# A helical minibinder against a Variovorax guanylate cyclase

An isoleucine in a loop of the guanylate cyclase from Variovorax lies against a group of aromatic side chains on the starting design, a 93-residue minibinder. The site around it consists largely of loops, which the binder meets mainly with helices 3 and 4.

Target sequence: MVSADPDPDSDLDALLDVARRSGVREVLARLNARVPHRYTAIYRLSGDMLQCVHLIDKTGAVQPGFLAEVSLQDSFCQFVFRDGIFQTENSAFDHRLDGHPYQGIVVSYHAIPLVLEGRTLFGTLCHLDTVPCDLPAPELDLLQRVAAALPPFLERPAG

Starting binder: MSEEEEEKLAEEIVEKMEEKYPDALDELFEIFLEYEETGDEDKLYEKFKKLKERKRKKYGNEAVQPLAQAFALYNNPDIRKYIIEEYRKYRNQ

The predicted pose of the binder on its target:
Amino acid sequence: MVSADPDPDSDLDALLDVARRSGVREVLARLNARVPHRYTAIYRLSGDMLQCVHLIDKTGAVQPGFLAEVSLQDSFCQFVFRDGIFQTENSAFDHRLDGHPYQGIVVSYHAIPLVLEGRTLFGTLCHLDTVPCDLPAPELDLLQRVAAALPPFLERPAG
Amino acid sequence: MSEEEEEKLAEEIVEKMEEKYPDALDELFEIFLEYEETGDEDKLYEKFKKLKERKRKKYGNEAVQPLAQAFALYNNPDIRKYIIEEYRKYRNQ
């Protein structure tokens, strides 16, 4: 038996098949299973608020209330929208986040913007945890590819 | 990070807070003790956010970083005991 590197086009195609057959939440479950982060989520921007519209909790526990919604101003998502990506392996030791309300609460955070056709911001696709986590480069690449392909599924119910 | 490195990090953070922000250290551990009794994650995070804001107003952003660091270490079950043990040394507990 020979182990080969992942094929990103095959991984993406498989995830898009999952989106068509089982819906966006199952795509997040598959993404989450590949990484150490406890949570994988989609947040929707509405006005100045971000609302969690899909959440996978790797442990299956009751969702903490702090994950449900946050103002844009208080979120790490503001940096995702500003820069096209935002990543921290540990917010508690990340001086860019000194004074931020979620520093030390959202400890690891790796997020990509979700942009609808016509350049409308939908929100973010992210991996996050309350403990430090790295995101390997191939998983970041996959997350970015999913973020680019997923928006049509966010506007319509999966089959 | 090795167990020795984690223990030393906890010592450094608690020492800094005891020297500069002993009121914040005590209030933080009250929040931890309440969580140990109730298991209420929502209250833990809400009280911690409020604590940070109170200390930001009192001391500025300088106080917020060690609070965030201590809180993050407490949330890591592998390290939690070292934060608690170090706090207790300063309070003879």

All structures and effects described here come from comparing computer models, and none has been measured. Each variant is built on the best design so far and judged against it.

## Helix 4, its adjoining loop and the aromatic contacts

Once Q65N+A68V is introduced, the predicted interaction with the target strengthens. The binder's Gln65 donates or accepts a hydrogen bond at the target's Asp98, whereas the shorter Asn65 only grazes Asp98 and His95. Val68 keeps alanine's contact with the target's Gln103 and also reaches Ala92. Better filling by valine may outweigh the lost bond, but the mutations are not tested separately. Both are carried forward.

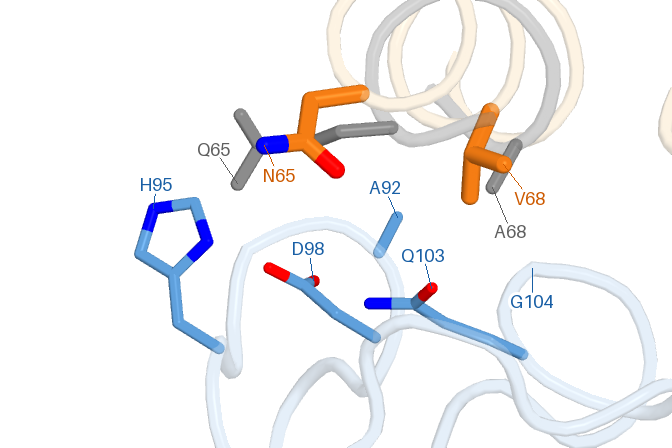
Q65N+A68V near the target's Ala92, His95, Asp98 and Gln103, with old side chains in gray, new ones in orange and target residues in blue. Each close-up shows one of several predicted models, with close polar atoms joined by dashes; some don't hold up in repeat predictions, and the text doesn't count them.

The binder bearing Y45W+F48L is predicted to stick far worse than the best design so far. Trp45 retains tyrosine's contacts with the target's Phe66 and Ile105 and adds Thr130, but Leu48 loses the hold that phenylalanine has on Ile105. A thinner cover over Ile105 could be responsible, as could the bulk of tryptophan.

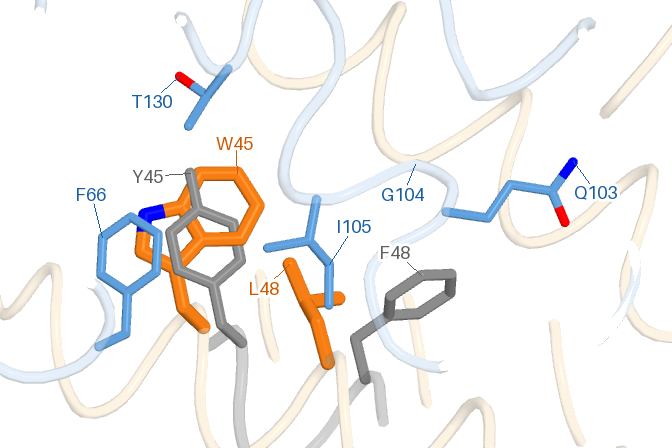
Y45W+F48L with the target's Phe66, Ile105 and Thr130.

The binder with N76K should, by prediction, bind more avidly. At this stage the loop residue Asn76 has no stable contact, and the longer lysine just brushes the target's Val131. The binder's Leu73 also settles against the target's Phe93, so the benefit may be partly indirect. Lys76 is retained.

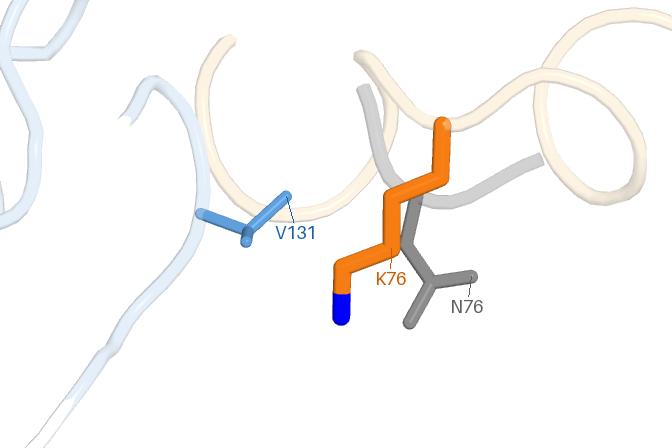
N76K beside the target's Val131.

In the model, Q69L seems strongly unfavorable to binding. Leucine rests on the target's Ala92 and Phe93 just as glutamine does, so the local contacts do not explain the drop. Elsewhere, the binder's Leu73 leaves Phe93 and its Glu41 leaves Phe66, although its Phe71 gains contact with Ile105.

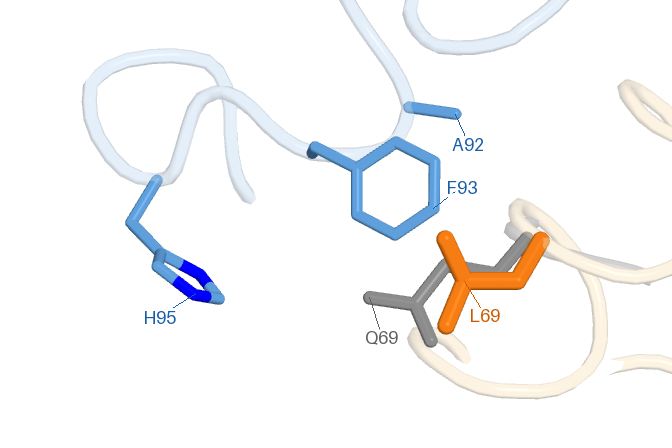
Q69L with the target's Ala92, Phe93 and His95.

Compared with the best design so far, the binder carrying L9M+Q69E shows a large loss of predicted affinity. Leu9, in helix 1, lies against the target's Phe93, and methionine fails to hold that contact. Glu69 keeps Phe93 but loses Ala92, and brings a charge to a nonpolar patch. Either change could contribute.

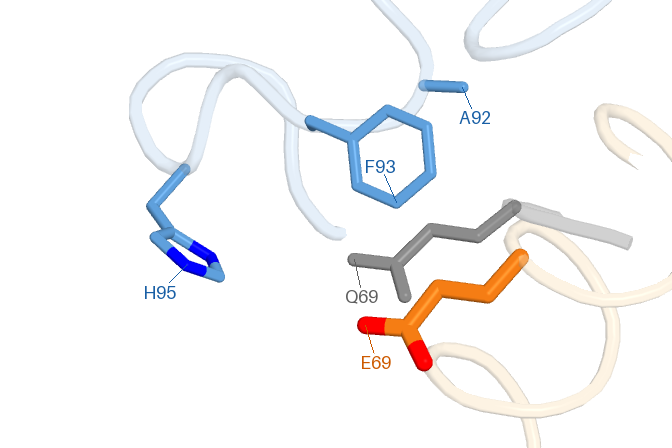
Q69E with the target's Ala92, Phe93 and His95.

With K76Y, the modelled interaction weakens sharply. Tyrosine trades lysine's light touch on the target's Val131 for a hydrogen bond to Asn90 and packing against Pro132. The binder's Asn65 and Gln69 gain hydrogen bonds too, but its Leu73 loses Phe93 and its Lys49 loses Pro101. The ring may shift the binder into a poorer fit overall.

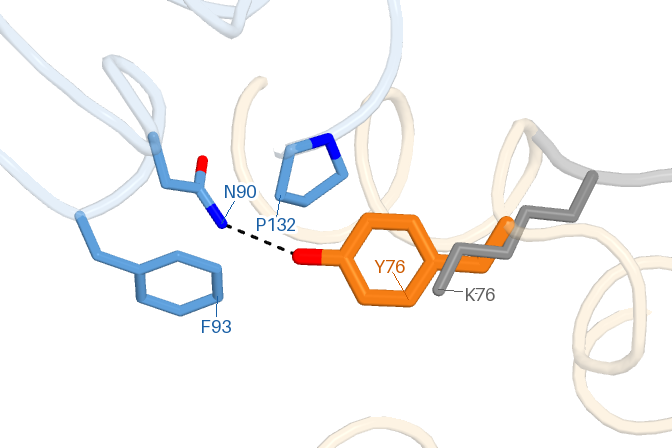
K76Y near the target's Asn90, Phe93 and Pro132, with the old binder laid onto the new pose.

## The backbone around Pro101 and the flanking patches

The binder bearing K52S is expected to hold the target less well. Lys52, in helix 3, hydrogen bonds to the backbone of the target's His100, Pro101 and Gln103, an arrangement that suits an ammonium group on a long, flexible chain. Serine appears too short to reach and makes no lasting contact. New contacts from the binder's Arg56 and Gln69 do not compensate.

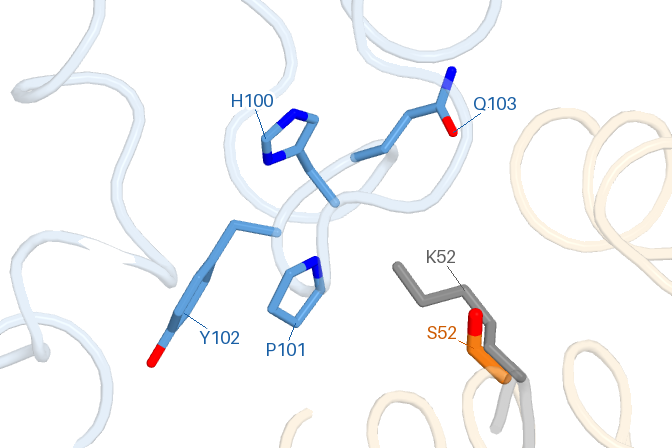
K52S facing the target's His100, Pro101 and Gln103.

The binder with K52A+V68M+A72G should bind far less avidly, according to a model that cannot place it reliably on the target. Its new contacts are therefore unknown. The mutations remove the bonding group of Lys52, lengthen the side chain facing the target's Ala92 and Gln103, and put a helix-destabilizing glycine where Ala72 grazes Ala92, Gly104 and Val107. None can be singled out.

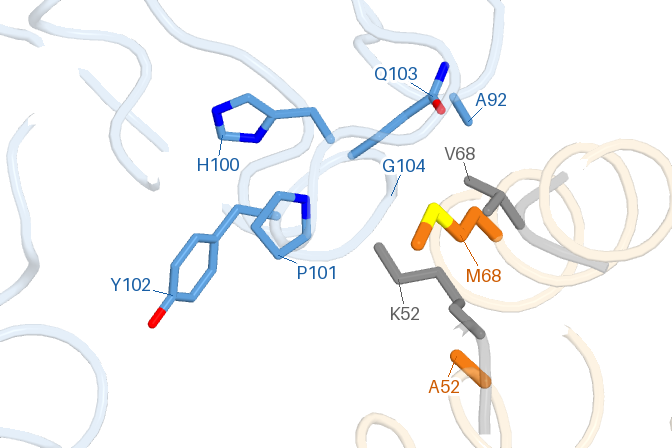
K52A and V68M with the target's Ala92 and its loop from His100 to Gly104.

The combination D42E+K52R+L73I appears unfavorable to predicted binding. Glu42 keeps aspartate's hydrogen bond to the backbone of the target's Gly65 but loses that to Phe66. Arg52 bonds to His100 and Pro101 and packs against the proline, yet misses Gln103. Ile73, like leucine, touches Phe93. These conservative changes may leave the polar groups less well aligned with the target backbone.

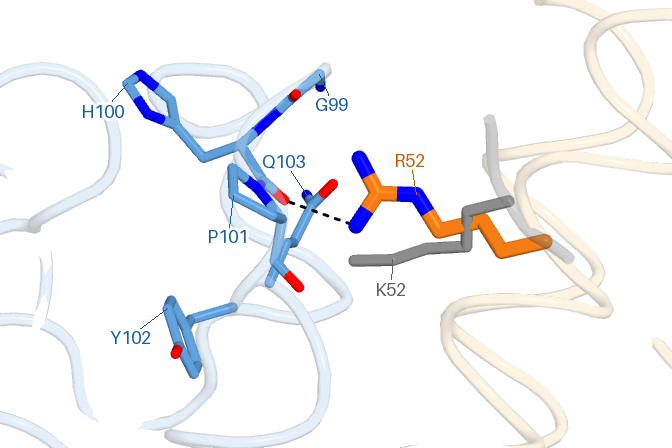
K52R with the target's His100, Pro101 and Gln103.

Relative to the best design so far, the binder carrying D42Y shows essentially no change in computed affinity. Aspartate's hydrogen bonds to the backbone of the target's Gly65 and Phe66 give way to tyrosine packing against both residues, apparently an even exchange. Asp42 stays.

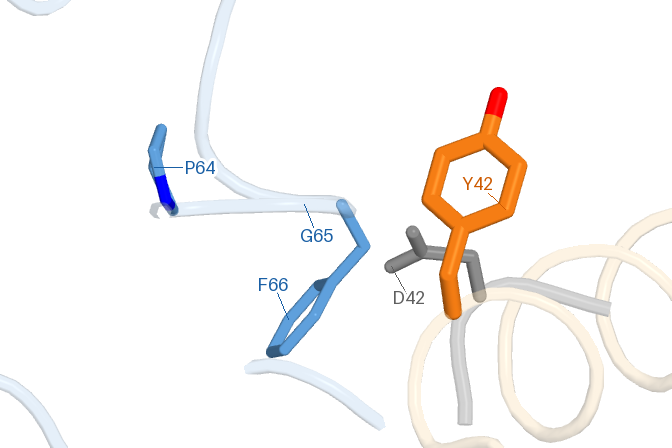
D42Y with the target's Pro64, Gly65 and Phe66.

Once Q69F is introduced, the predicted interaction becomes much weaker. Phenylalanine touches the target's Phe93 but loses glutamine's contact with Ala92, and the binder's Leu73 again leaves Phe93. As with leucine, greater hydrophobicity does not help. The site may prefer a slender, neutral amide, which in some models bonds to the Ala92 backbone.

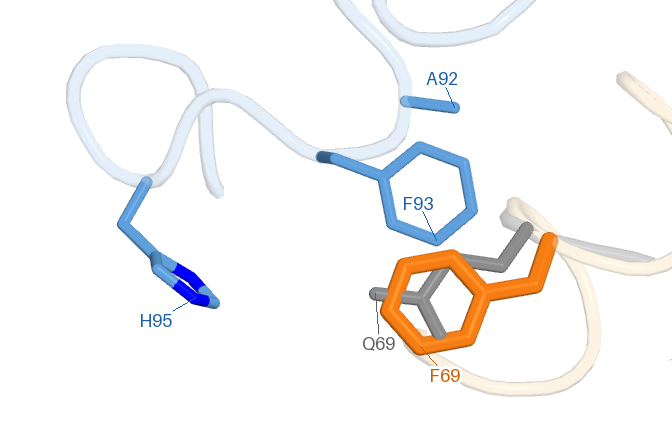
Q69F with the target's Ala92, Phe93 and His95.

## Helix 3 and positions beyond it

The binder bearing E41I is predicted to stick better than the best design so far. Glu41 lies against the target's Phe66, whereas isoleucine packs on Pro64, which the binder's Tyr45 now reaches too. A branched hydrocarbon plausibly suits this nonpolar surface better than a carboxylate, even though the binder's Asp42 loses its Gly65 packing and Phe66 bond. Ile41 is carried forward.

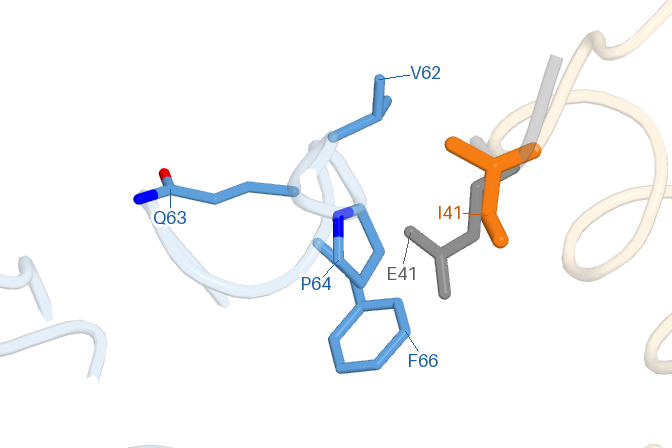
E41I with the target's Val62, Gln63, Pro64 and Phe66.

The binder with K49L is expected to bind less avidly. Lys49 lays its chain against the target's Pro101, Tyr102 and Ile105 and hydrogen bonds to Tyr102. Leucine preserves the Pro101 and Ile105 contacts but loses Tyr102 altogether, which probably accounts for the decline.

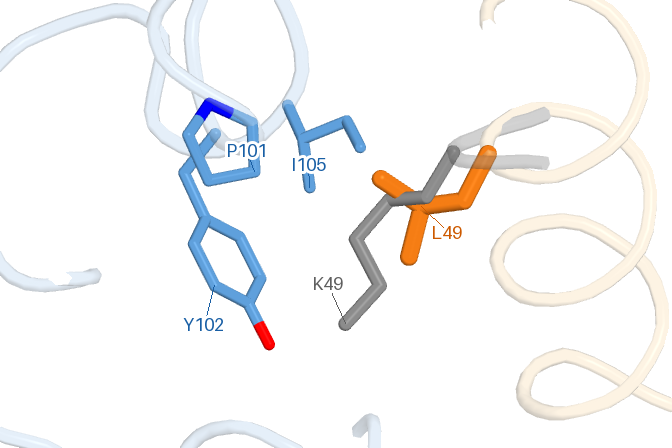
K49L with the target's Pro101, Tyr102 and Ile105.

N92A seems inconsequential for modelled binding. This position lies in a loop at the binder's C-terminus, where neither asparagine nor alanine makes steady contact with the target. The mutation is not adopted.

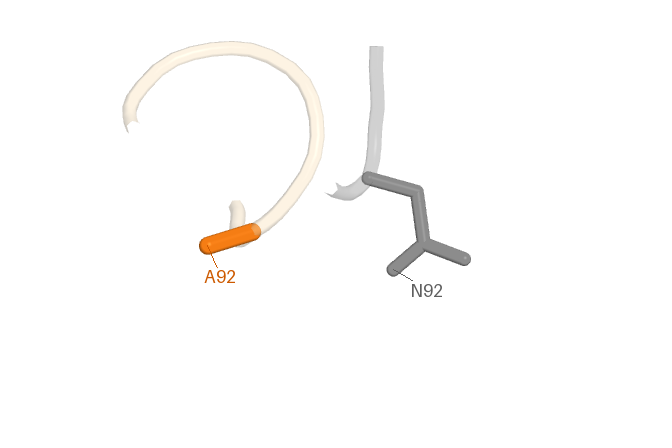
N92A, with no target residue close enough to be drawn.

Against the best design so far, the binder carrying Q69E alone shows a loss of predicted affinity. Glutamate again keeps the target's Phe93 and loses Ala92. Because its shape is nearly that of glutamine, the likely cause is the added charge or the missing hydrogen bond donor. The larger loss with L9M+Q69E hints that Leu9 also matters, although the backgrounds differ.

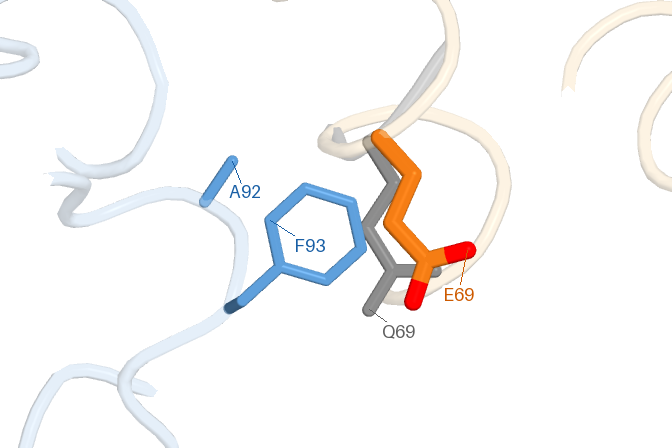
Q69E with the target's Ala92 and Phe93.

When D42Y is introduced beside Ile41, the computed interaction weakens greatly. Tyrosine keeps aspartate's hydrogen bond to the backbone of the target's Gly65 and packs against Pro64, Gly65 and Phe66, but the binder's Tyr45 loses Pro64. The same mutation is neutral beside Glu41, which suggests that the ring now competes for a surface that Ile41 and Tyr45 already cover.

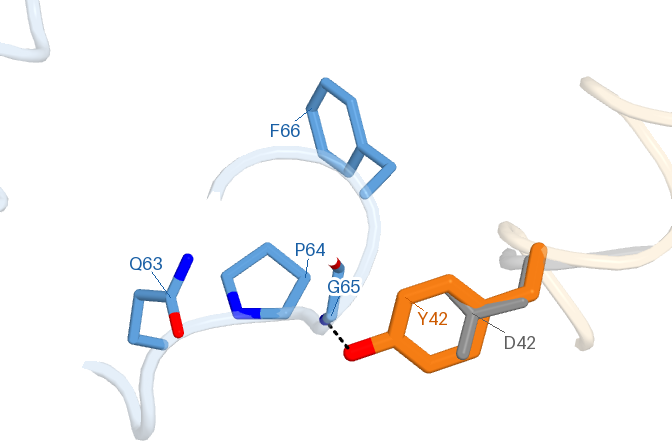
D42Y with the target's Gln63, Pro64, Gly65 and Phe66.

## The target loop from Asp98 to Ile105

The binder bearing K49I+E53R+N61Q is predicted to hold the target better. Ile49 gives up lysine's hydrogen bond but, unlike leucine, packs against the target's Tyr102 as well as Pro101 and Ile105. Gln61 reaches Asp98, where asparagine only skims Gly99, and position 53 has no steady contact before or after. The binder's Arg56 gains Gly99, while its Lys52 loses the His100 bond. Fuller packing along the loop may explain the gain, but no mutation is isolated. All three are kept.

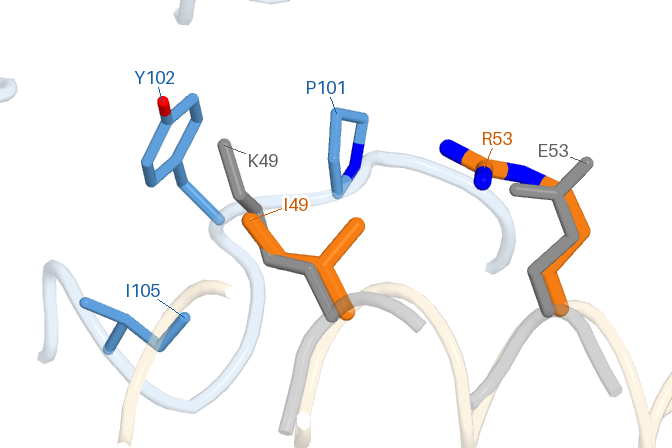
K49I and E53R with the target's Pro101, Tyr102 and Ile105.

The binder with F71W should bind less avidly, the model predicts. Phe71 rests on the target's Ile105, whereas tryptophan moves to Gly104, packing against it and bonding to its backbone. The binder also loses the contacts of Gln69 with Ala92, Asn75 with Thr130 and Lys76 with Val131, as though the larger ring pushes helix 4 out of place.

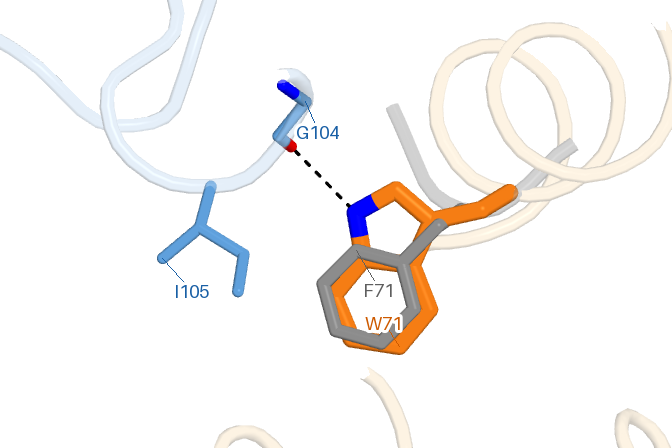
F71W with the target's Gly104 and Ile105.

## What the target wants from a binder

The best design overall carries E41I+K49I+E53R+N61Q+Q65N+A68V+N76K. It is predicted to bind far better than the starting design, and its interface is modelled with confidence.

Final binder: MSEEEEEKLAEEIVEKMEEKYPDALDELFEIFLEYEETGDIDKLYEKFIKLKRRKRKKYGQEAVNPLVQAFALYNKPDIRKYIIEEYRKYRNQ

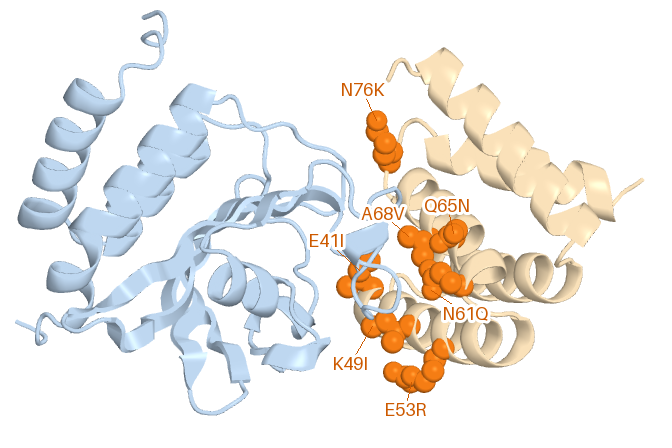
The whole final complex, with the target in pale blue, the binder in pale orange and side chains that differ from the start as orange spheres.

The predictions favor a close nonpolar cover over the target's Ile105, supplied by the binder's Tyr45, Phe48, Ile49 and Phe71, with position 49 also reaching the target's Tyr102. They favor a branched hydrophobic residue at binder position 41 against the target's Pro64, and a small aspartate at 42 bonding to the Gly65 backbone. The target backbone at Pro101 and Gln103 is best served by lysine at position 52.

Around the target's Ala92 and Phe93, the models prefer the neutral glutamine at binder position 69, accompanied by Val68 and Leu9, although these two are only varied alongside other mutations. At the edge near the target's Val131 and Pro132, they favor a flexible lysine at position 76.

The predictions argue against leucine, phenylalanine or glutamate at position 69, a short side chain at 52 and leucine at 49. They also discourage tryptophan at 71, tyrosine at 76 and tyrosine at 42 beside Ile41, each of which gains local contacts while disturbing others.